# Reading a binding site on chloramphenicol acetyltransferase, swap by swap

A tryptophan sits in a loop of this chloramphenicol acetyltransferase from Rhodobacterales, its broad ring surrounded by other aromatics, small residues and scattered charges. A 69-residue minibinder was modelled against this surface. All structures and binding outcomes here are computer predictions, not measurements.

Target sequence: MERSSVAVGRFTYGHDRMTVRQWKESANLRIGDFCSVAKGLTVFLGGGHRTDWITTFPFGHIFAEELGGTGIVGHPTTRGGVTIGSDVWIASNVTIFSGVATGDGAVIGGNATVTRDVGPFEGWAGNPARKIRDRF

Starting binder: MSRRELERRAERAFRRHSRALGEFFELFEEIAARGGGSPEAEELLDELEARALRRHRRWIRAALRVEAN

The binder laid two helices across the site, and both reached that tryptophan, the target's Trp89. Each design made one swap in the binder and was compared with the reference, the best design up to that point.

## 1. Leu64→Arg

Leu64→Arg was predicted to leave binding about the same. On the binder's second helix, leucine had rested against the target's Phe11, and arginine did too, presumably using the hydrocarbon part of its side chain. The starting design remained the reference.

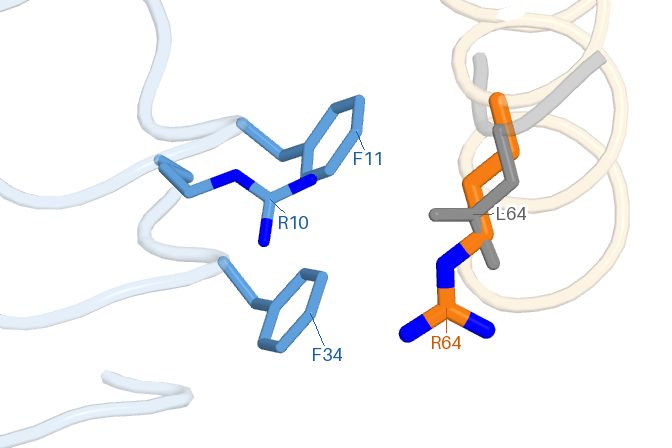
Leu64→Arg near the target's Arg10, Phe11 and Phe34, with the old side chain gray, the new one orange and target residues blue. Dashes in these pictures mark polar contacts in a single prediction; the text follows the consensus of the predictions, so the two can differ.

## 2. Glu29→Pro

Glu29→Pro was predicted to impair binding severely. Glutamate, on the first helix, had lain against the target's Gly109 and hydrogen-bonded to the backbone of Gly110. With proline, no reliable bound arrangement emerged. Proline cannot make that side-chain bond and tends to disrupt helices, and either could be responsible.

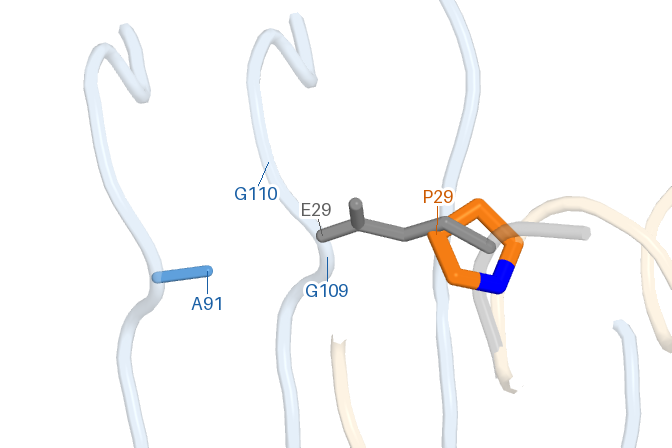
Glu29→Pro beside the target's Ala91, Gly109 and Gly110.

## 3. His56→Arg

His56→Arg was predicted to improve binding, and it became the reference. This second-helix position kept its hydrogen bond to the backbone of the target's Phe34, but traded packing against that residue for a salt bridge with Asp87. Arginine's reach and positive charge probably explain the gain, though other contacts shifted too: the binder's His17 moved its hydrogen bond from the target's Ser36 to Tyr13.

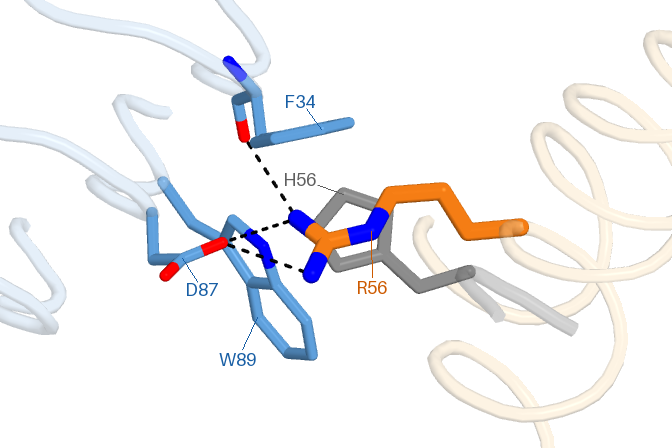
His56→Arg with the target's Phe34, Asp87 and Trp89.

## 4. Glu29→Asp

Glu29→Asp improved predicted binding and was carried forward alongside Arg56. Like glutamate, aspartate touched the target's Gly109 and hydrogen-bonded to the Gly110 backbone, while the binder's Ala52 regained a contact with Trp89. The shorter side chain may hold that bond with less freedom to move, though the contacts alone don't settle it.

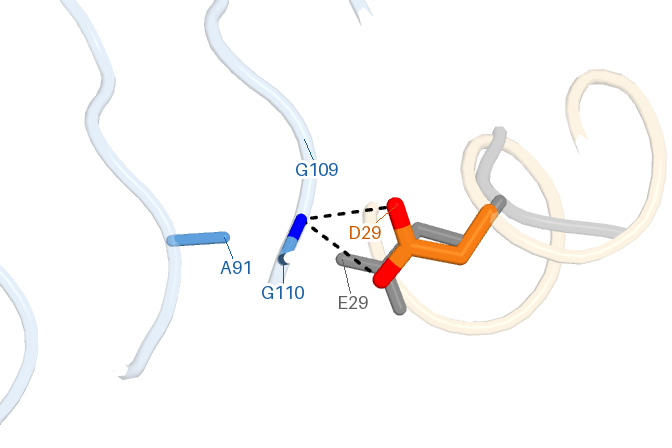
Glu29→Asp next to the target's Gly109 and Gly110.

## 5. Ala32→Val

With Ala32→Val, binding was predicted to weaken. Alanine, on the first helix, had only grazed the target's Ala125 and Ile132, whereas valine pressed against both. The added contact brought no benefit, perhaps because a branched side chain crowds this spot or sits less comfortably in a helix.

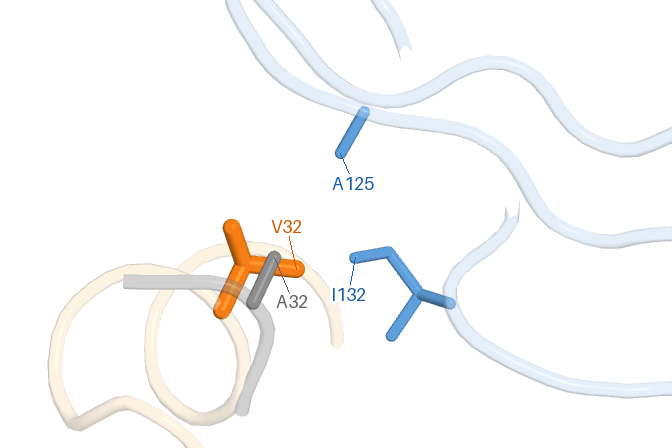
Ala32→Val facing the target's Ala125 and Ile132.

## 6. Phe14→Leu

Phe14→Leu made little difference to predicted binding, and the reference stood. Both side chains leaned on the target's Tyr13 from the first helix, suggesting that this contact does not require an aromatic ring.

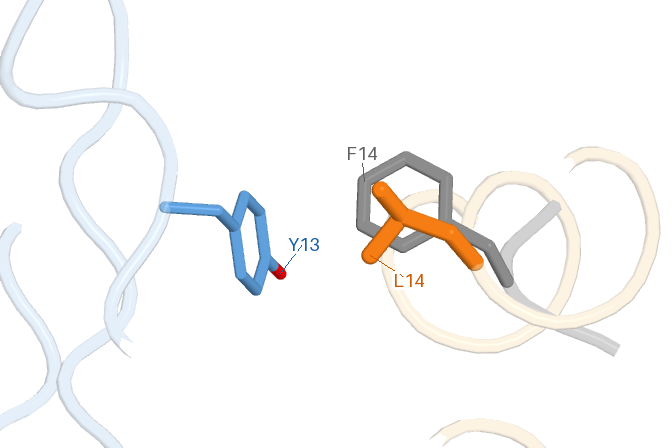
Phe14→Leu against the target's Tyr13.

## 7. Leu53→Arg

Predicted binding held steady with Leu53→Arg, which was not kept. Leucine, on the second helix, had touched the target's Trp89 and Phe136. Arginine retained Trp89, gave up Phe136 and formed a salt bridge with Asp87, while the binder's Glu49 lost its bridge to Arg135. Gains and losses may have cancelled, especially as the binder's Arg56 already paired with Asp87.

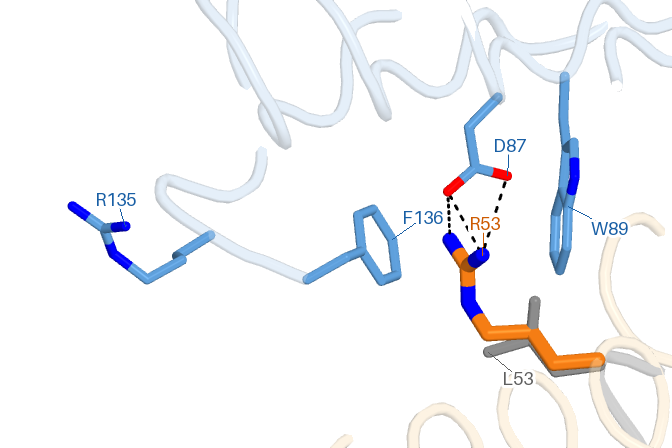
Leu53→Arg among the target's Asp87, Trp89, Arg135 and Phe136.

## 8. Leu64→Trp

Leu64→Trp was predicted to impair binding. Tryptophan met the target's Phe11 just as leucine had, so the contacts offer no clear explanation. Since flexible arginine was tolerated here, a wide, rigid ring may be harder to accommodate.

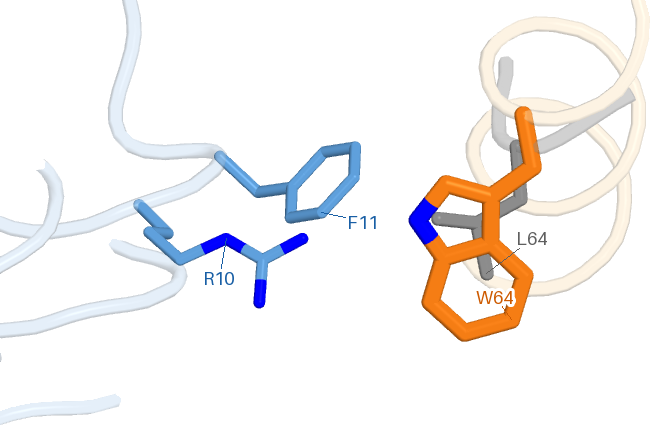
Leu64→Trp near the target's Arg10 and Phe11.

## 9. Glu42→Lys

Glu42→Lys weakened predicted binding. In the reference, this second-helix glutamate formed a salt bridge with the target's Arg133. Lysine found no lasting partner, and the binder also lost Phe28's contact with Arg133 and Glu49's bridge to Arg135. A positive charge probably suits this arginine-bearing patch poorly.

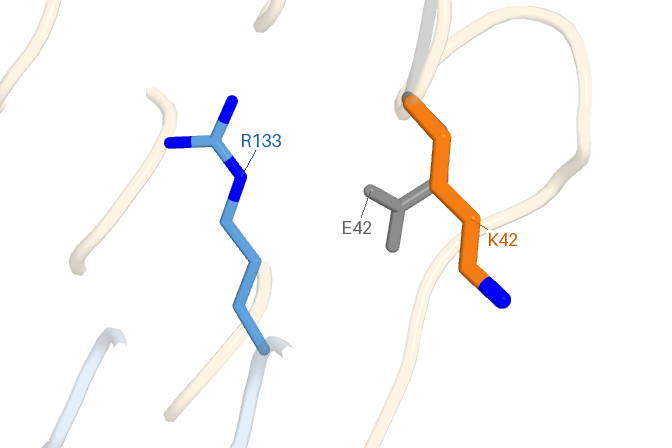
Glu42→Lys beside the target's Arg133.

## 10. Glu67→Ala

The prediction for Glu67→Ala was impaired binding. Near the end of the second helix, glutamate had paired with the target's Arg10. Short, uncharged alanine made no stable contact, suggesting that this salt bridge contributes despite its outlying position.

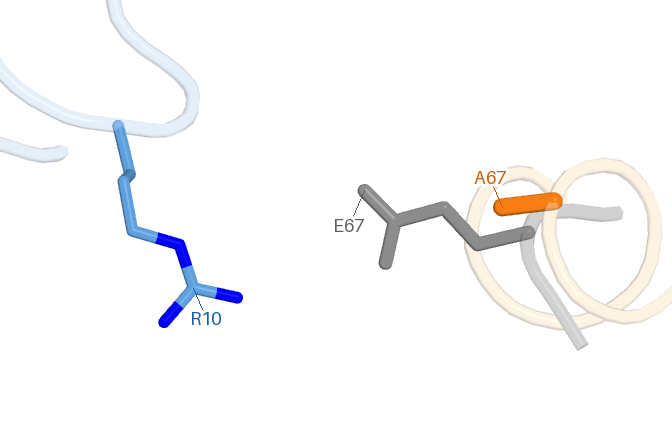
Glu67→Ala opposite the target's Arg10.

## 11. Phe25→Tyr

Phe25→Tyr was predicted to impair binding sharply. From the first helix, phenylalanine had nestled among the target's Trp89, Ile90, Ala91 and Val107. Tyrosine kept Trp89 and Ala91 and hydrogen-bonded to the Ile90 backbone, but no longer packed against Ile90 or Val107. Making room for the hydroxyl may have displaced the ring from a snug, nonpolar seat.

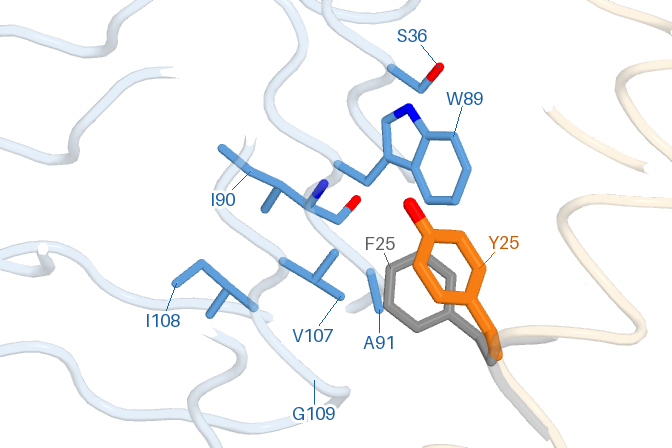
Phe25→Tyr amid the target's Trp89, Ile90, Ala91 and Val107.

## 12. Phe25→Val

Phe25→Val also brought a large drop in predicted binding. Of phenylalanine's partners on the target, valine only brushed Ala91, and the binder's Ala52 lost touch with Trp89. Taken with the tyrosine result, this suggests a pocket that needs filling with a closely matched, nonpolar shape.

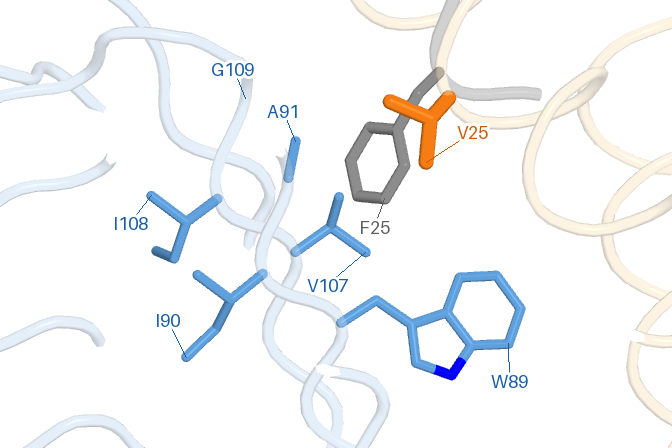
Phe25→Val with the target's Trp89, Ile90, Ala91 and Val107.

## 13. Leu45→Phe

Binding was predicted to suffer with Leu45→Phe. Both side chains lay against the target's Arg133 from the second helix, so the contacts don't explain the decline. Aromatic rings can pair well with arginine, but this one showed no such benefit.

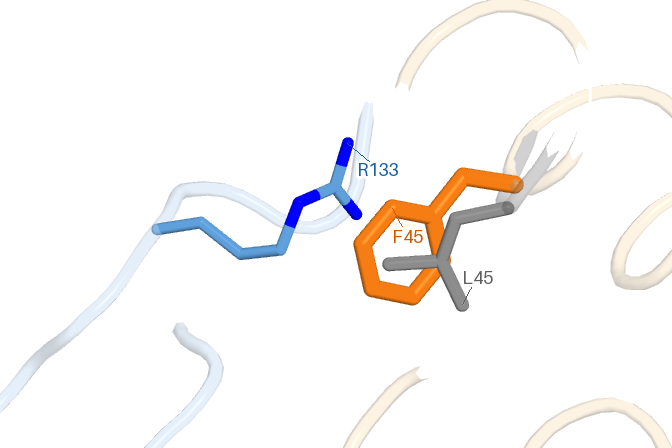
Leu45→Phe alongside the target's Arg133.

## 14. Trp59→Phe

Trp59→Phe was predicted to impair binding greatly. Tryptophan had spanned the target's Phe11 and Tyr13 from the second helix, while phenylalanine held on to neither. Being aromatic was apparently not enough, and the larger double ring probably supplied the necessary reach.

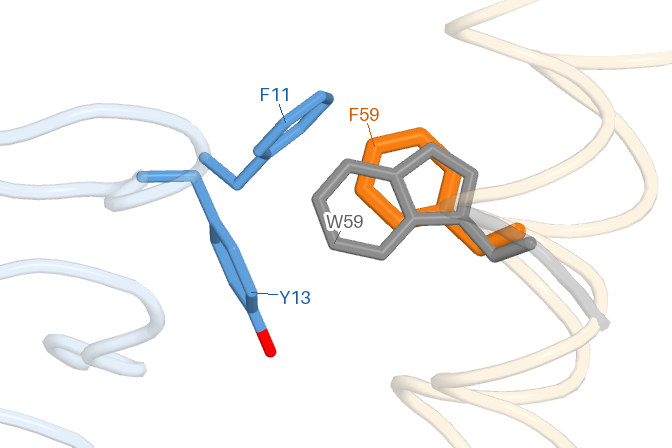
Trp59→Phe facing the target's Phe11 and Tyr13.

## 15. Phe24→Val

Phe24→Val lowered predicted binding. This first-helix phenylalanine had contacted the target's Trp89 and Val107, and valine reached only Trp89. A salt bridge appeared between the binder's Glu49 and the target's Arg133, but it seemingly could not offset the lost hydrophobic cover.

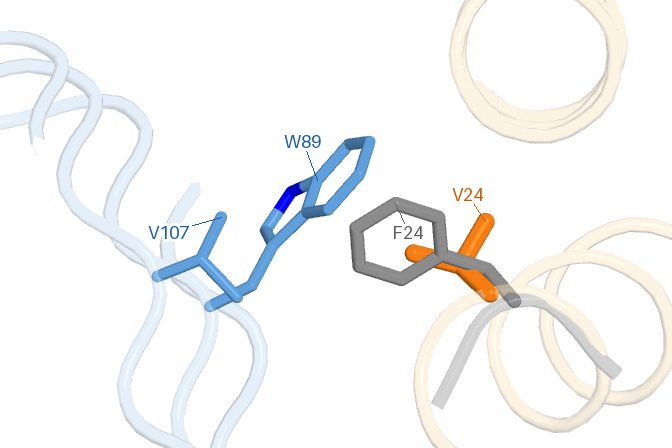
Phe24→Val near the target's Trp89 and Val107.

## 16. Phe28→Leu

For Phe28→Leu, the prediction was a steep loss of binding. The first-helix ring had fitted among the target's Val107, Gly109, Gly123, Trp124, Ile132 and Arg133, and leucine retained only Ile132. Glycines leave backbone exposed, making a surface that a flat ring can probably cover better than a branched chain.

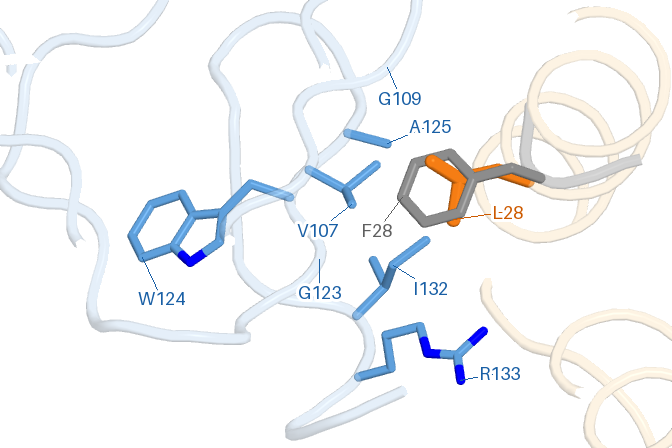
Phe28→Leu among the target's Val107, Gly109, Gly123, Trp124, Ile132 and Arg133.

## 17. Asp46→Gln

Asp46→Gln left predicted binding essentially unchanged and was not adopted. The second-helix aspartate had formed a salt bridge with the target's Arg133, whereas neutral glutamine merely skimmed Phe136. The binder's Glu42 also paired with Arg133, which may have made this bridge dispensable.

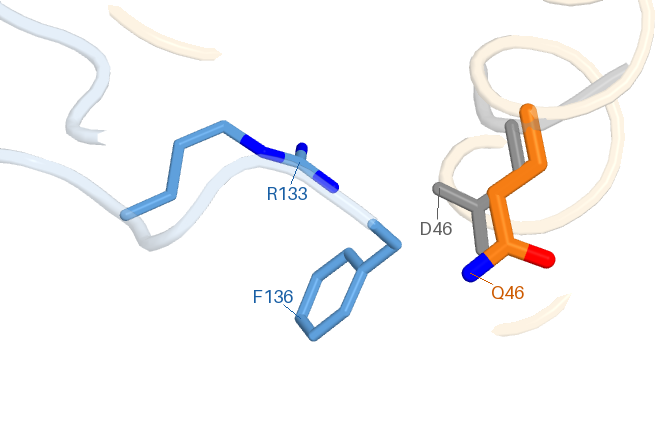
Asp46→Gln near the target's Arg133 and Phe136.

## 18. Asp29→Leu

Asp29→Leu was predicted to impair binding heavily. Leucine still touched the target's Gly109 but could not hydrogen-bond to the Gly110 backbone. Glutamate and aspartate both made that bond, and both outperformed leucine and proline, pointing to a need for a hydrogen-bonding side chain here.

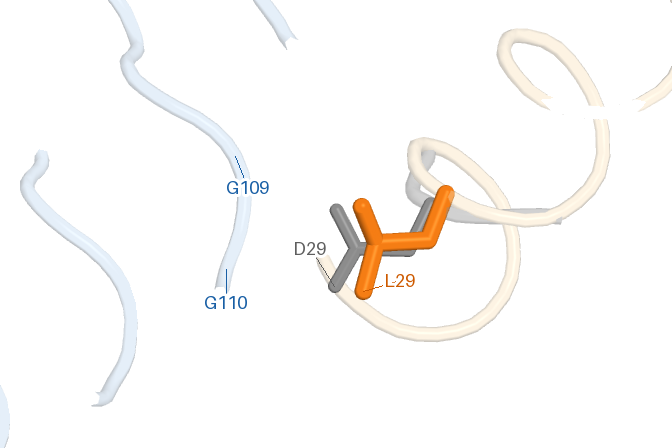
Asp29→Leu beside the target's Gly109 and Gly110.

## The resulting binder

The best design overall was design 4, carrying His56→Arg + Glu29→Asp. It was predicted to bind far better than the starting binder, with a confidently modelled interface.

Final binder: MSRRELERRAERAFRRHSRALGEFFELFDEIAARGGGSPEAEELLDELEARALRRRRRWIRAALRVEAN

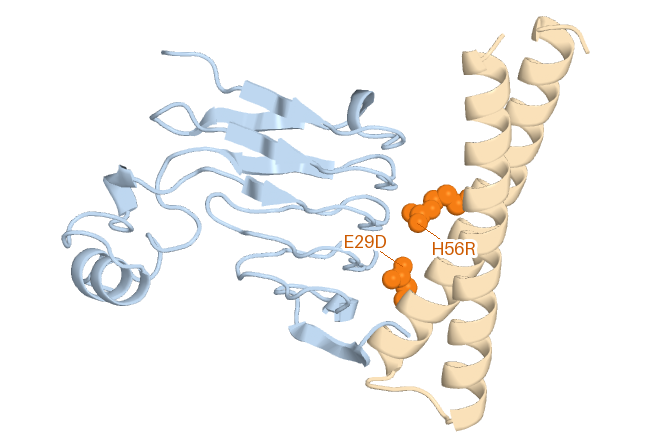
The final complex, with the target pale blue, the binder pale orange and the side chains that differ from the start as orange spheres.

## What this target wants

The predictions favor an interface carried by well-fitted aromatics. The binder's Phe25 fills the space by the target's Trp89 and Ala91, Phe28 covers the patch around Gly109, Gly123 and Ile132, and Trp59 spans Phe11 and Tyr13. Phe24 adds support over Trp89 and Val107.

Around these, the predictions favor specific polar partners: a short acid at binder position 29 for the target's Gly110 backbone, arginine at 56 for Asp87 and the Phe34 backbone, and glutamates at 42 and 67 for Arg133 and Arg10. Binder positions 14, 46, 53 and 64 each tolerated a substitute.

They argue against shrinking the key aromatics, adding a hydroxyl at 25, placing leucine or proline at 29, or reversing the charge at 42. Valine at 32, phenylalanine at 45 and tryptophan at 64 were also disfavored, so extra bulk is best avoided where a smaller side chain already fits.